Picture a protein surface where lysines and arginines crowd around a few aromatic rings and a proline. The charged groups are comfortable in water, the rings are better off covered, and a binder has to cover the one kind without stranding the other. That is the problem posed by our target, an Rrf2 family transcriptional regulator from Phycisphaerae, and we approach it with a helical minibinder of 63 residues. Every structure and ranking you will meet is a computer's prediction of the interface, and none has been measured at the bench.

Here is the target: MKVSKRTEYGVRAIVQLARQWPQNFVQSKDLAKKEHLPTKFLESILLALRRGGFLESKIGREGGYKLARPPSEISVGDIIRRLEGRLANREGKMGDNLSLGEVAVFLLNERLTRATNEVLDAVTLEQLVEHVNKASNQQLEMYYI

And here is the starting binder: PPELTEDEVADALGILFQAASDAKENGDSEELERVIERMRQAKERAAENQKEAFQEMIEFFKQ

Structure prediction before any mutation:
């Protein structure tokens, strides 16, 4: 399943913020520079995450965004659903007058959506960050050989 | 046309960024220019303090 650019960049941003937890607020411009995004587009994404209860914000020169809760308390599935809306949390209804084949495809897609949500709901932001750190270290080790 | 709300601006930025990214990845410069024009139109409907968001995006994709 391909996520939107908004969701992709939102995940990249919140992973950066999780690596800074609990120490620092991070300014939108610094995140935008790190992730190579227009600052205002990134701010719209960060605002959506704040409204979803994942981030808190602080005004001023030492302000910016920071996780509102520990990464261990934040579900990756909840982040995805906040940024994608109903796509990641699809509760589709079968349309009327579907052919038998269309019914079969609908049921397979429903099963795939359920399996995807089960996987994503089982992963915390803390675990995602740990996997990212491990993968990055393995990549560096390969380059030294 | 009515001024865009903050939520409508956020939605428009997301939709337009996606469309421009797809056009760029496909090498479709004509589609990219059409999406940039849609950004200009959205900018005109945005509140004054929101216009910079669309202008910054336009400049990002014109590089």
């Amino acid at each position: 399943m391909k996520v939107s650019k908004r969701t992709e960049y939102g995940v990249r941003a919140i992973v950066q913020l999780a690596r800074q937890w609990p120490q620092n607020f991070v300014q939108s411009k610094d995140l935008a520079k790190k992730e190579h995004l227009p600052t205002k587009f990134l701010e719209s994404i960060l605002l959506a995450l704040r409204r979803g209860g994942f981030l808190e914000s602080k005004i001023g020169r030492e302000g910016g965004y920071k996780l509102a809760r520990p990464p261990s308390e934040i579900s990756v599935g909840d982040i995805i659903r906040r940024l994608e809306g109903r796509l990641a949390n699809r509760e589709g209804k079968m349309g009327d007058n579907l052919s038998l084949g269309e019914v079969a495809v609908f049921l397979l897609n429903e099963r795939l959506t359920r399996a995807t949500n089960e996987v994503l709901d089982a992963v915390t932001l803390e675990q995602l960050v740990e996997h990212v750190n491990k993968a990055s270290n393995q990549q560096l080790e390969m380059y030294y050989i | 046309p009515p001024e865009l709300t903050e939520d409508e601006v956020a939605d428009a930025l997301g939709i337009l960024f996606q469309a421009a990214s797809d056009a760029k990845e496909n090498g479709d410069s004509e589609e990219l220019e059409r999406v940039i024009e849609r950004m200009r139109q959205a900018k005109e409907r945005a509140a004054e303090n929101q216009k910079e968001a669309f202008q910054e995006m336009i400049e990002f994709f014109k590089q």

The binder presents its first and third helices. On helix 1, E6 and D7 form salt bridges with the target's R51, L13 rests against the target's F41, and F17 sits among the target's K5, Y9, P38 and F41. Further along, Q18, S21 and E25 all attend to the target's K5. On helix 3, A53 touches the target's K40, M57 touches F41 and F60 touches P38, while E56 hydrogen-bonds to the backbone of the target's T39 and K40.

Mutations are always in the binder. Each trial is built on the best design so far and compared with it, and I will call that design the reference.

We begin with E6W, E25W and E52Y together, and the design ranks far worse. The binder's E6 and E25 pair with the target's R51 and K5 in the reference, while E52 only grazes K40. With aromatic rings in their place, the binder has no reliable predicted placement. Removing negative charge opposite such a basic surface is a plausible cause, as is the added bulk, but we cannot single out one mutation.

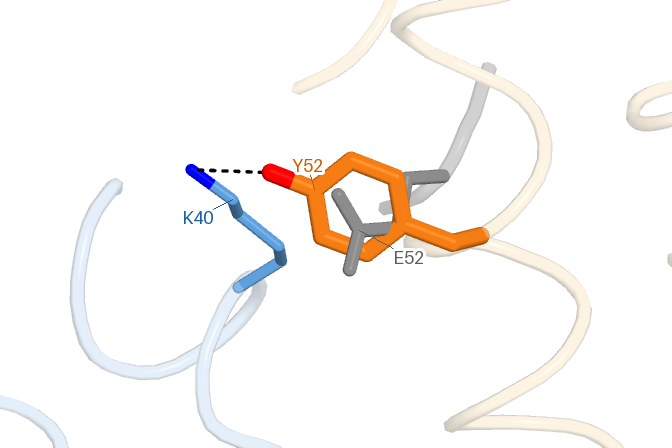
E52Y is shown near the target's K40, with the old side chain gray, the new one orange and target residues blue, as in all the close-ups. Each close-up shows one of several predicted models, with close polar atoms joined by dashes; only those that persist from model to model count as bonds in the text.

Trial 2 makes the single mutation Q18H, which ranks far worse. Glutamine here on helix 1 lies against the target's K5 and hydrogen-bonds to its backbone. Histidine keeps the touch but loses the bond, and the binder's F17, S21 and E25 all let go of K5 too, although F17 picks up L37. My reading is that the flexible amide reaches the backbone in a way the stiffer ring cannot, and so helps hold its neighbours in position.

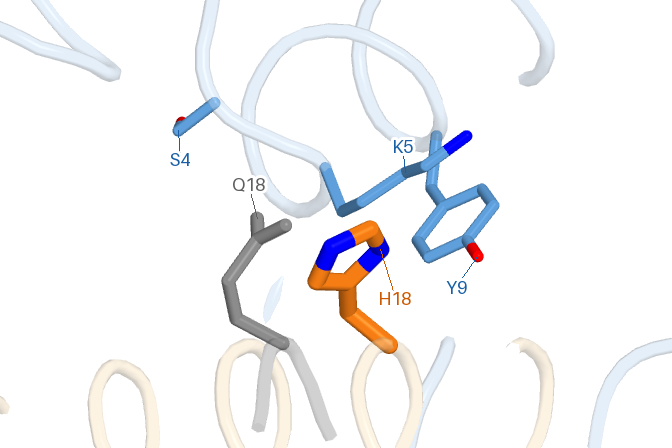
Q18H is shown with the target's S4, K5 and Y9.

Over on helix 3, trial 3 tries E56R, and it ranks far worse. Look at where the glutamate sits: against the target's P38 and T39, bonded to the backbone just where a target helix begins. The first turn of a helix has free NH groups and a partial positive charge, which suit a carboxylate. Arginine brings hydrogen-bond donors and a positive charge instead, and that mismatch may be why the prediction finds no convincing arrangement.

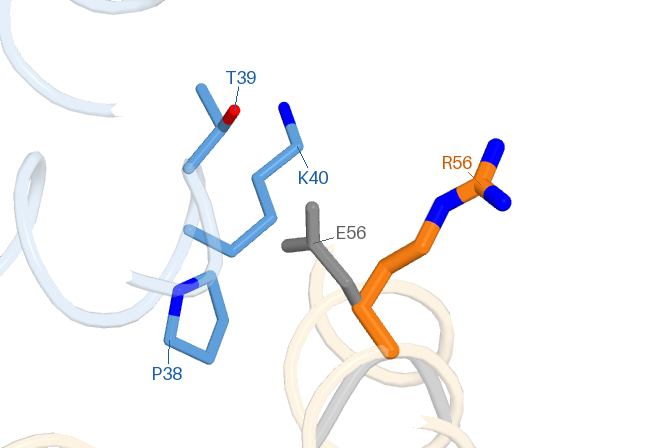
E56R, laid onto the reference pose, is shown with the target's P38, T39 and K40.

Trial 4 combines A10S, Q18V and E56S, and the result ranks far worse. The binder's A10 has only a glancing contact with the target's S44, but Q18 and E56 both bond to the target's backbone. Valine has no side-chain group for such a bond, and serine is much shorter than glutamate. The complex becomes too uncertain to read, possibly because both helices lose an anchor at once.

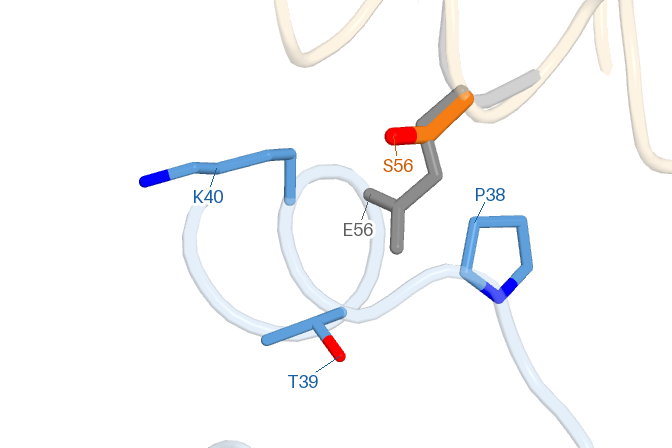
E56S, laid onto the reference pose, is shown with the target's P38, T39 and K40.

With F17I, Q18M and M57W, trial 5 ranks far worse. In the reference, the binder's F17 and M57 both cover the target's F41, with Q18 bonded to K5 nearby. Now a branched side chain replaces the flat ring, methionine replaces the amide, and a large indole arrives at 57. No dependable pose emerges, so poor fit and a lost hydrogen bond both remain candidate explanations.

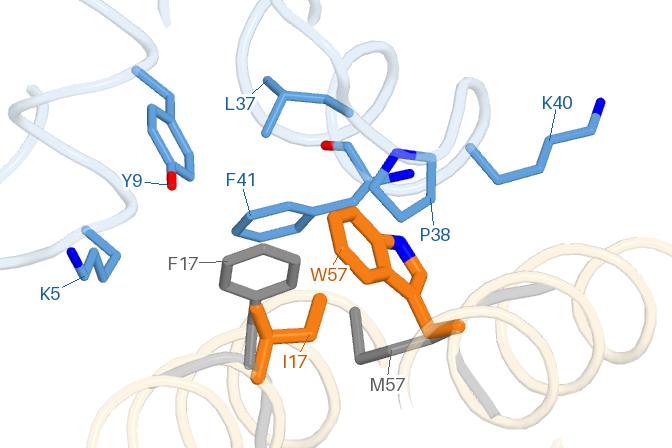
F17I and M57W, laid onto the reference pose, are shown with the target's K5, Y9, L37, P38, K40 and F41.

Trial 6 is E56Q, and it ranks worse. Glutamine has nearly the shape of glutamate and still bonds to the backbone of the target's T39 and K40, though its packing shifts from P38 and T39 to K40. Since those bonds survive, the negative charge itself seems to matter, as we might expect at the start of a helix and beside a lysine.

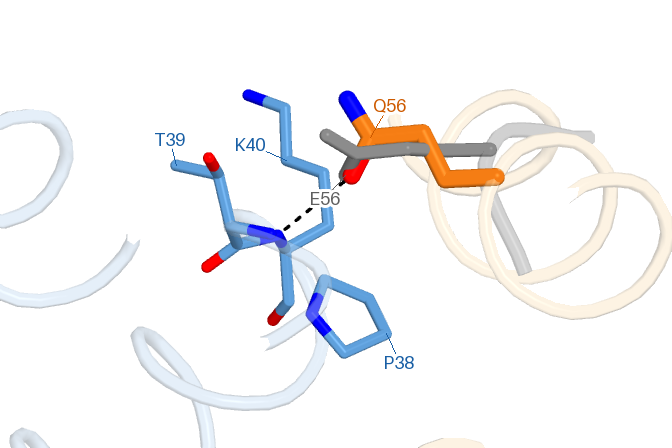
E56Q is shown with the target's P38, T39 and K40.

One turn further along helix 3, trial 7 makes F60W, which ranks better. The phenylalanine touches only the target's P38, whereas tryptophan spreads across H36, L37 and P38. These residues form a loop, and the broader ring probably helps by covering more of it. W60 is carried into the new reference.

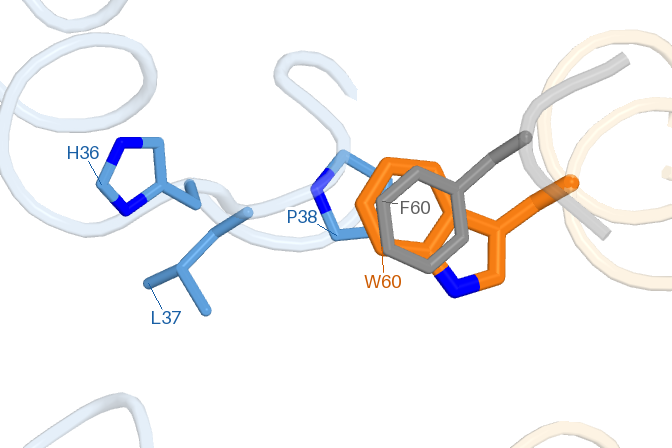
F60W is shown with the target's H36, L37 and P38.

Trial 8 brings G14S, F17H and M57Q, and this design ranks better. Glycine 14 hardly reaches the target's F41, and serine now sits against it. Histidine 17 gives up P38 but keeps K5, Y9 and F41, and it adds a hydrogen bond to the target's Y9. Glutamine 57 largely withdraws from F41, while the binder's E56 gains a bond to that residue's backbone.

A ring that can both pack and hydrogen-bond makes sense beside a tyrosine, but these mutations arrive together and the credit belongs to the set. All three join W60 in the reference.

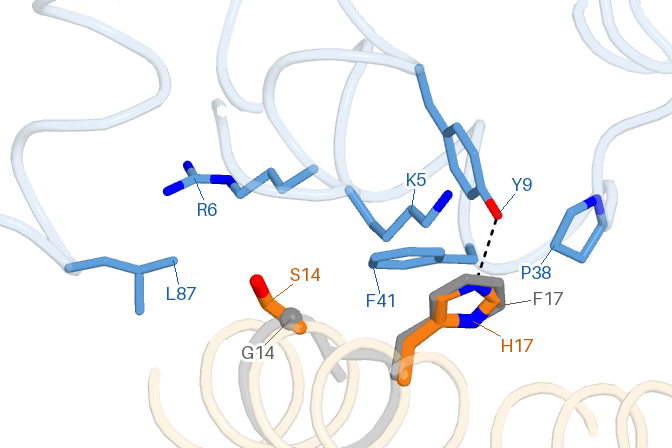
F17H and G14S are shown with the target's K5, R6, Y9, P38, F41 and L87.

Next come E6R, E52T and A53I, and trial 9 ranks far worse. The binder's E6 loses its salt bridge to the target's R51, and the arginine finds no lasting partner. Positions 52 and 53 lie against the target's K40 both before and after. The charge reversal is an obvious suspect, but we have also removed an acid beside K40 and added two beta-branched residues, which helices tend to disfavor.

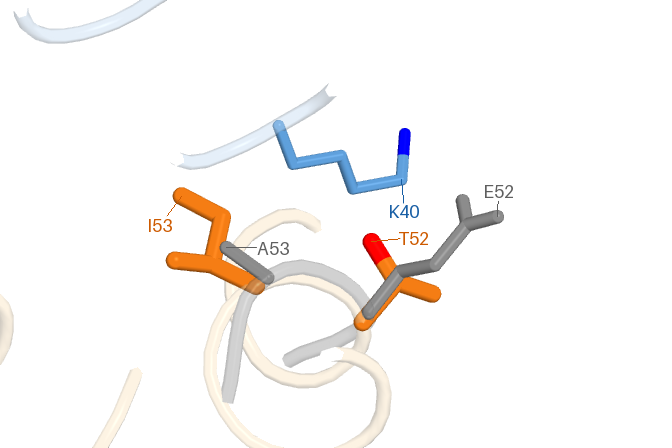
E52T and A53I are shown with the target's K40.

Trial 10, I15R, ranks about the same. Neither isoleucine nor arginine at this helix 1 position keeps up any contact with the target, which probably explains why so large a chemical change goes unnoticed. The reference keeps I15.

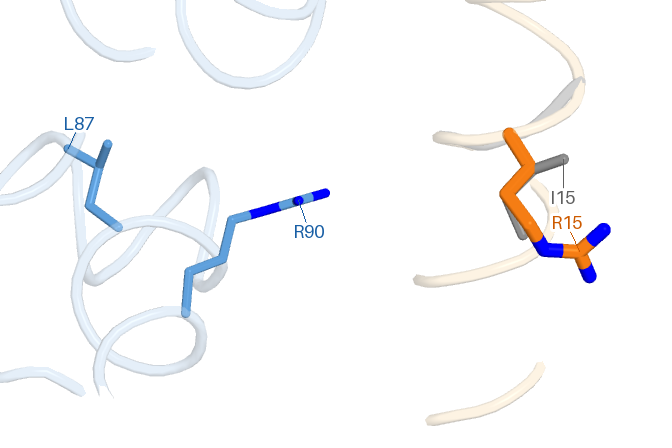
I15R is shown with the target's L87 and R90.

In trial 11 we have S14G, H17F and Q41E, and the design ranks far worse. Glycine falls back from the target's F41, and phenylalanine regains P38 but cannot make the hydrogen bond to Y9. The binder's own residue 41, on helix 2, stays clear of the target in either form. This supports the value of S14 and H17 as a pair, at least with Q57 present, though it does not separate them or rule out an indirect effect of Q41E.

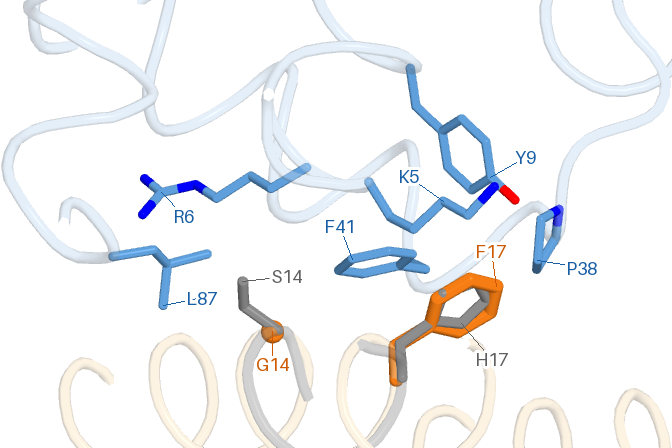
H17F and S14G are shown with the target's K5, R6, Y9, P38, F41 and L87.

For trial 12, the mutations E6D, E44A and Q57E give a design that ranks far worse. Here the binder settles into a different pose. Its residue 6 leaves the target's R51 for a salt bridge with K40, which also puts it near the like charge of the target's E43. Residue 57 goes from skimming F41 to lying against the target's R6, and the binder's residue 44 remains off the interface. We cannot say which mutation causes the move, but notice that a new salt bridge need not mean a better design.

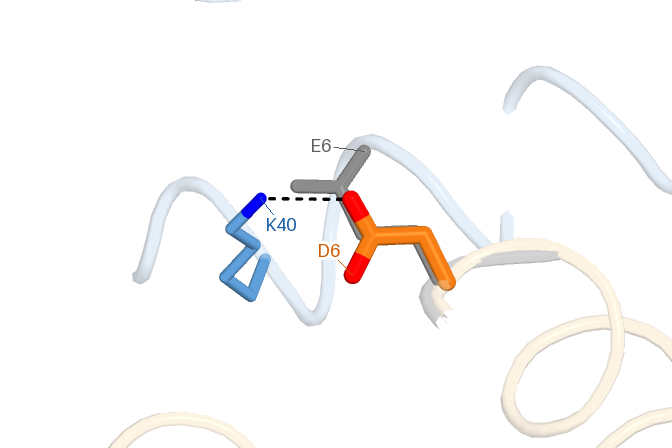
E6D is shown with the target's K40, with the old binder laid onto the new pose.

Trial 13 takes E56S by itself, and it ranks far worse. In this reference the glutamate lies along the target's P38, T39 and K40 and bonds to the backbone of T39, K40 and F41. Serine retains only a touch on K40, presumably being too short to reach the backbone. The binder's E52 gains a salt bridge with K40, which does not make up the loss.

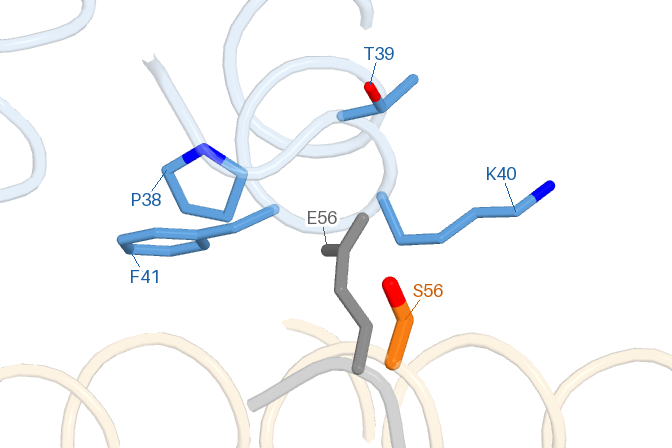
E56S is shown with the target's P38, T39, K40 and F41.

W60F, in trial 14, ranks worse. The smaller ring keeps the target's P38 but releases H36 and L37. Elsewhere the binder's H17 gains P38 and E56 gains a hydrogen bond to T39, while D7 loses R51 and both E52 and E56 lose their packing against K40. Tryptophan has now outranked phenylalanine in two backgrounds, which strengthens the case for covering the loop.

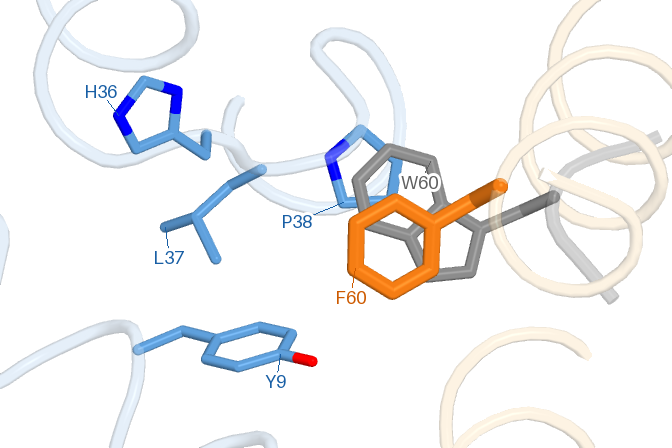
W60F is shown with the target's Y9, H36, L37 and P38.

Trial 15 puts together E6A, Q18F and E56D, and it ranks far worse. Alanine cannot pair with the target's R51, and phenylalanine cannot reproduce the backbone bond of Q18, which nestles against the target's S4 and K5. Aspartate keeps the charge at 56 but has less reach. The binder's placement becomes uncertain, and with so much changed we cannot judge aspartate on its own.

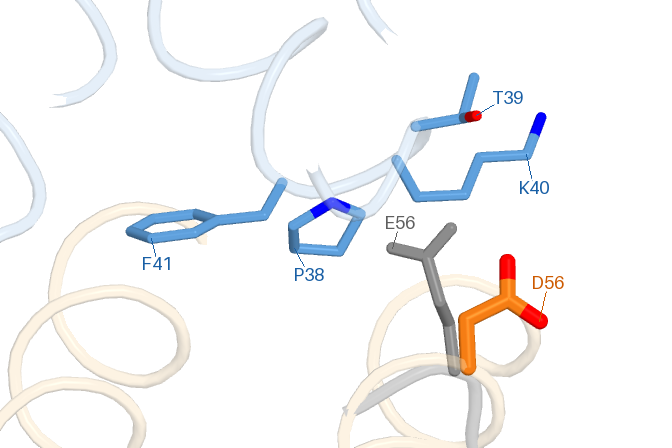
E56D, laid onto the reference pose, is shown with the target's P38, T39, K40 and F41.

Trial 16 substitutes E56H, which also ranks far worse, and no trustworthy pose is found. Histidine can hydrogen-bond, but it has neither the negative charge nor the slim, flexible arm that glutamate extends to the backbone of the target's T39, K40 and F41. Together with arginine, glutamine and serine, it suggests that this spot asks for both charge and the proper shape.

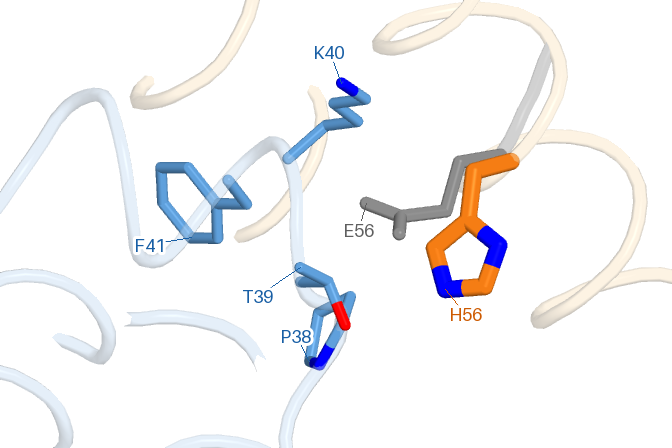
E56H, laid onto the reference pose, is shown with the target's P38, T39, K40 and F41.

Back on helix 1, trial 17 makes D7L, and the design ranks worse. Aspartate forms a salt bridge with the target's R51, and leucine makes no persistent contact in its place. The neighbouring E6 is apparently not enough to serve that arginine as well as the pair does.

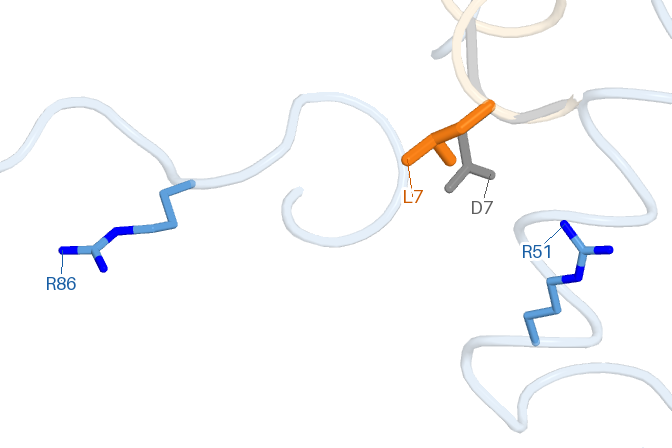
D7L is shown with the target's R51 and R86.

So the best design overall is the one from trial 8, carrying G14S, F17H, M57Q and F60W. It ranks far better than the start, and its interface is predicted with confidence.

Its sequence is: PPELTEDEVADALSILHQAASDAKENGDSEELERVIERMRQAKERAAENQKEAFQEQIEWFKQ

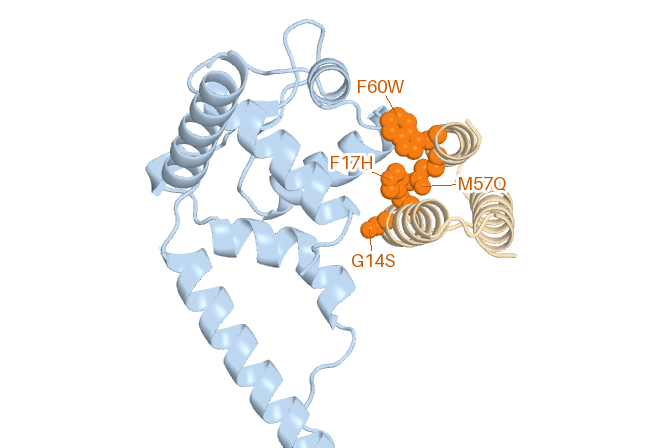
The whole final complex is shown with the target pale blue, the binder pale orange and the side chains that differ from the start as orange spheres.

What, then, does this target want? On helix 3, the predictions favor glutamate at 56, facing the backbone of the target's T39, K40 and F41, and tryptophan at 60, spread over the loop from H36 to P38. The binder's E52 and A53 flank the target's K40. On helix 1, they favor glutamine at 18 for the backbone of the target's K5, with S21 alongside. Around the target's Y9 and F41, L13 stays in place, and S14 and H17, introduced with Q57, supply close packing and a hydrogen bond to the tyrosine.

The predictions also favor acids opposite the target's arginines: E6 and D7 at R51, and D11, which pairs with R86 in the final model. Of these, only D7 is tested alone. What they disfavor is a neutral or positive residue at 56, a smaller ring at 60, histidine in place of the amide at 18, and trading a paired acid for a hydrophobic side chain. The best predicted binder covers the rings and the proline while giving the charges and exposed backbone around them polar partners that can reach.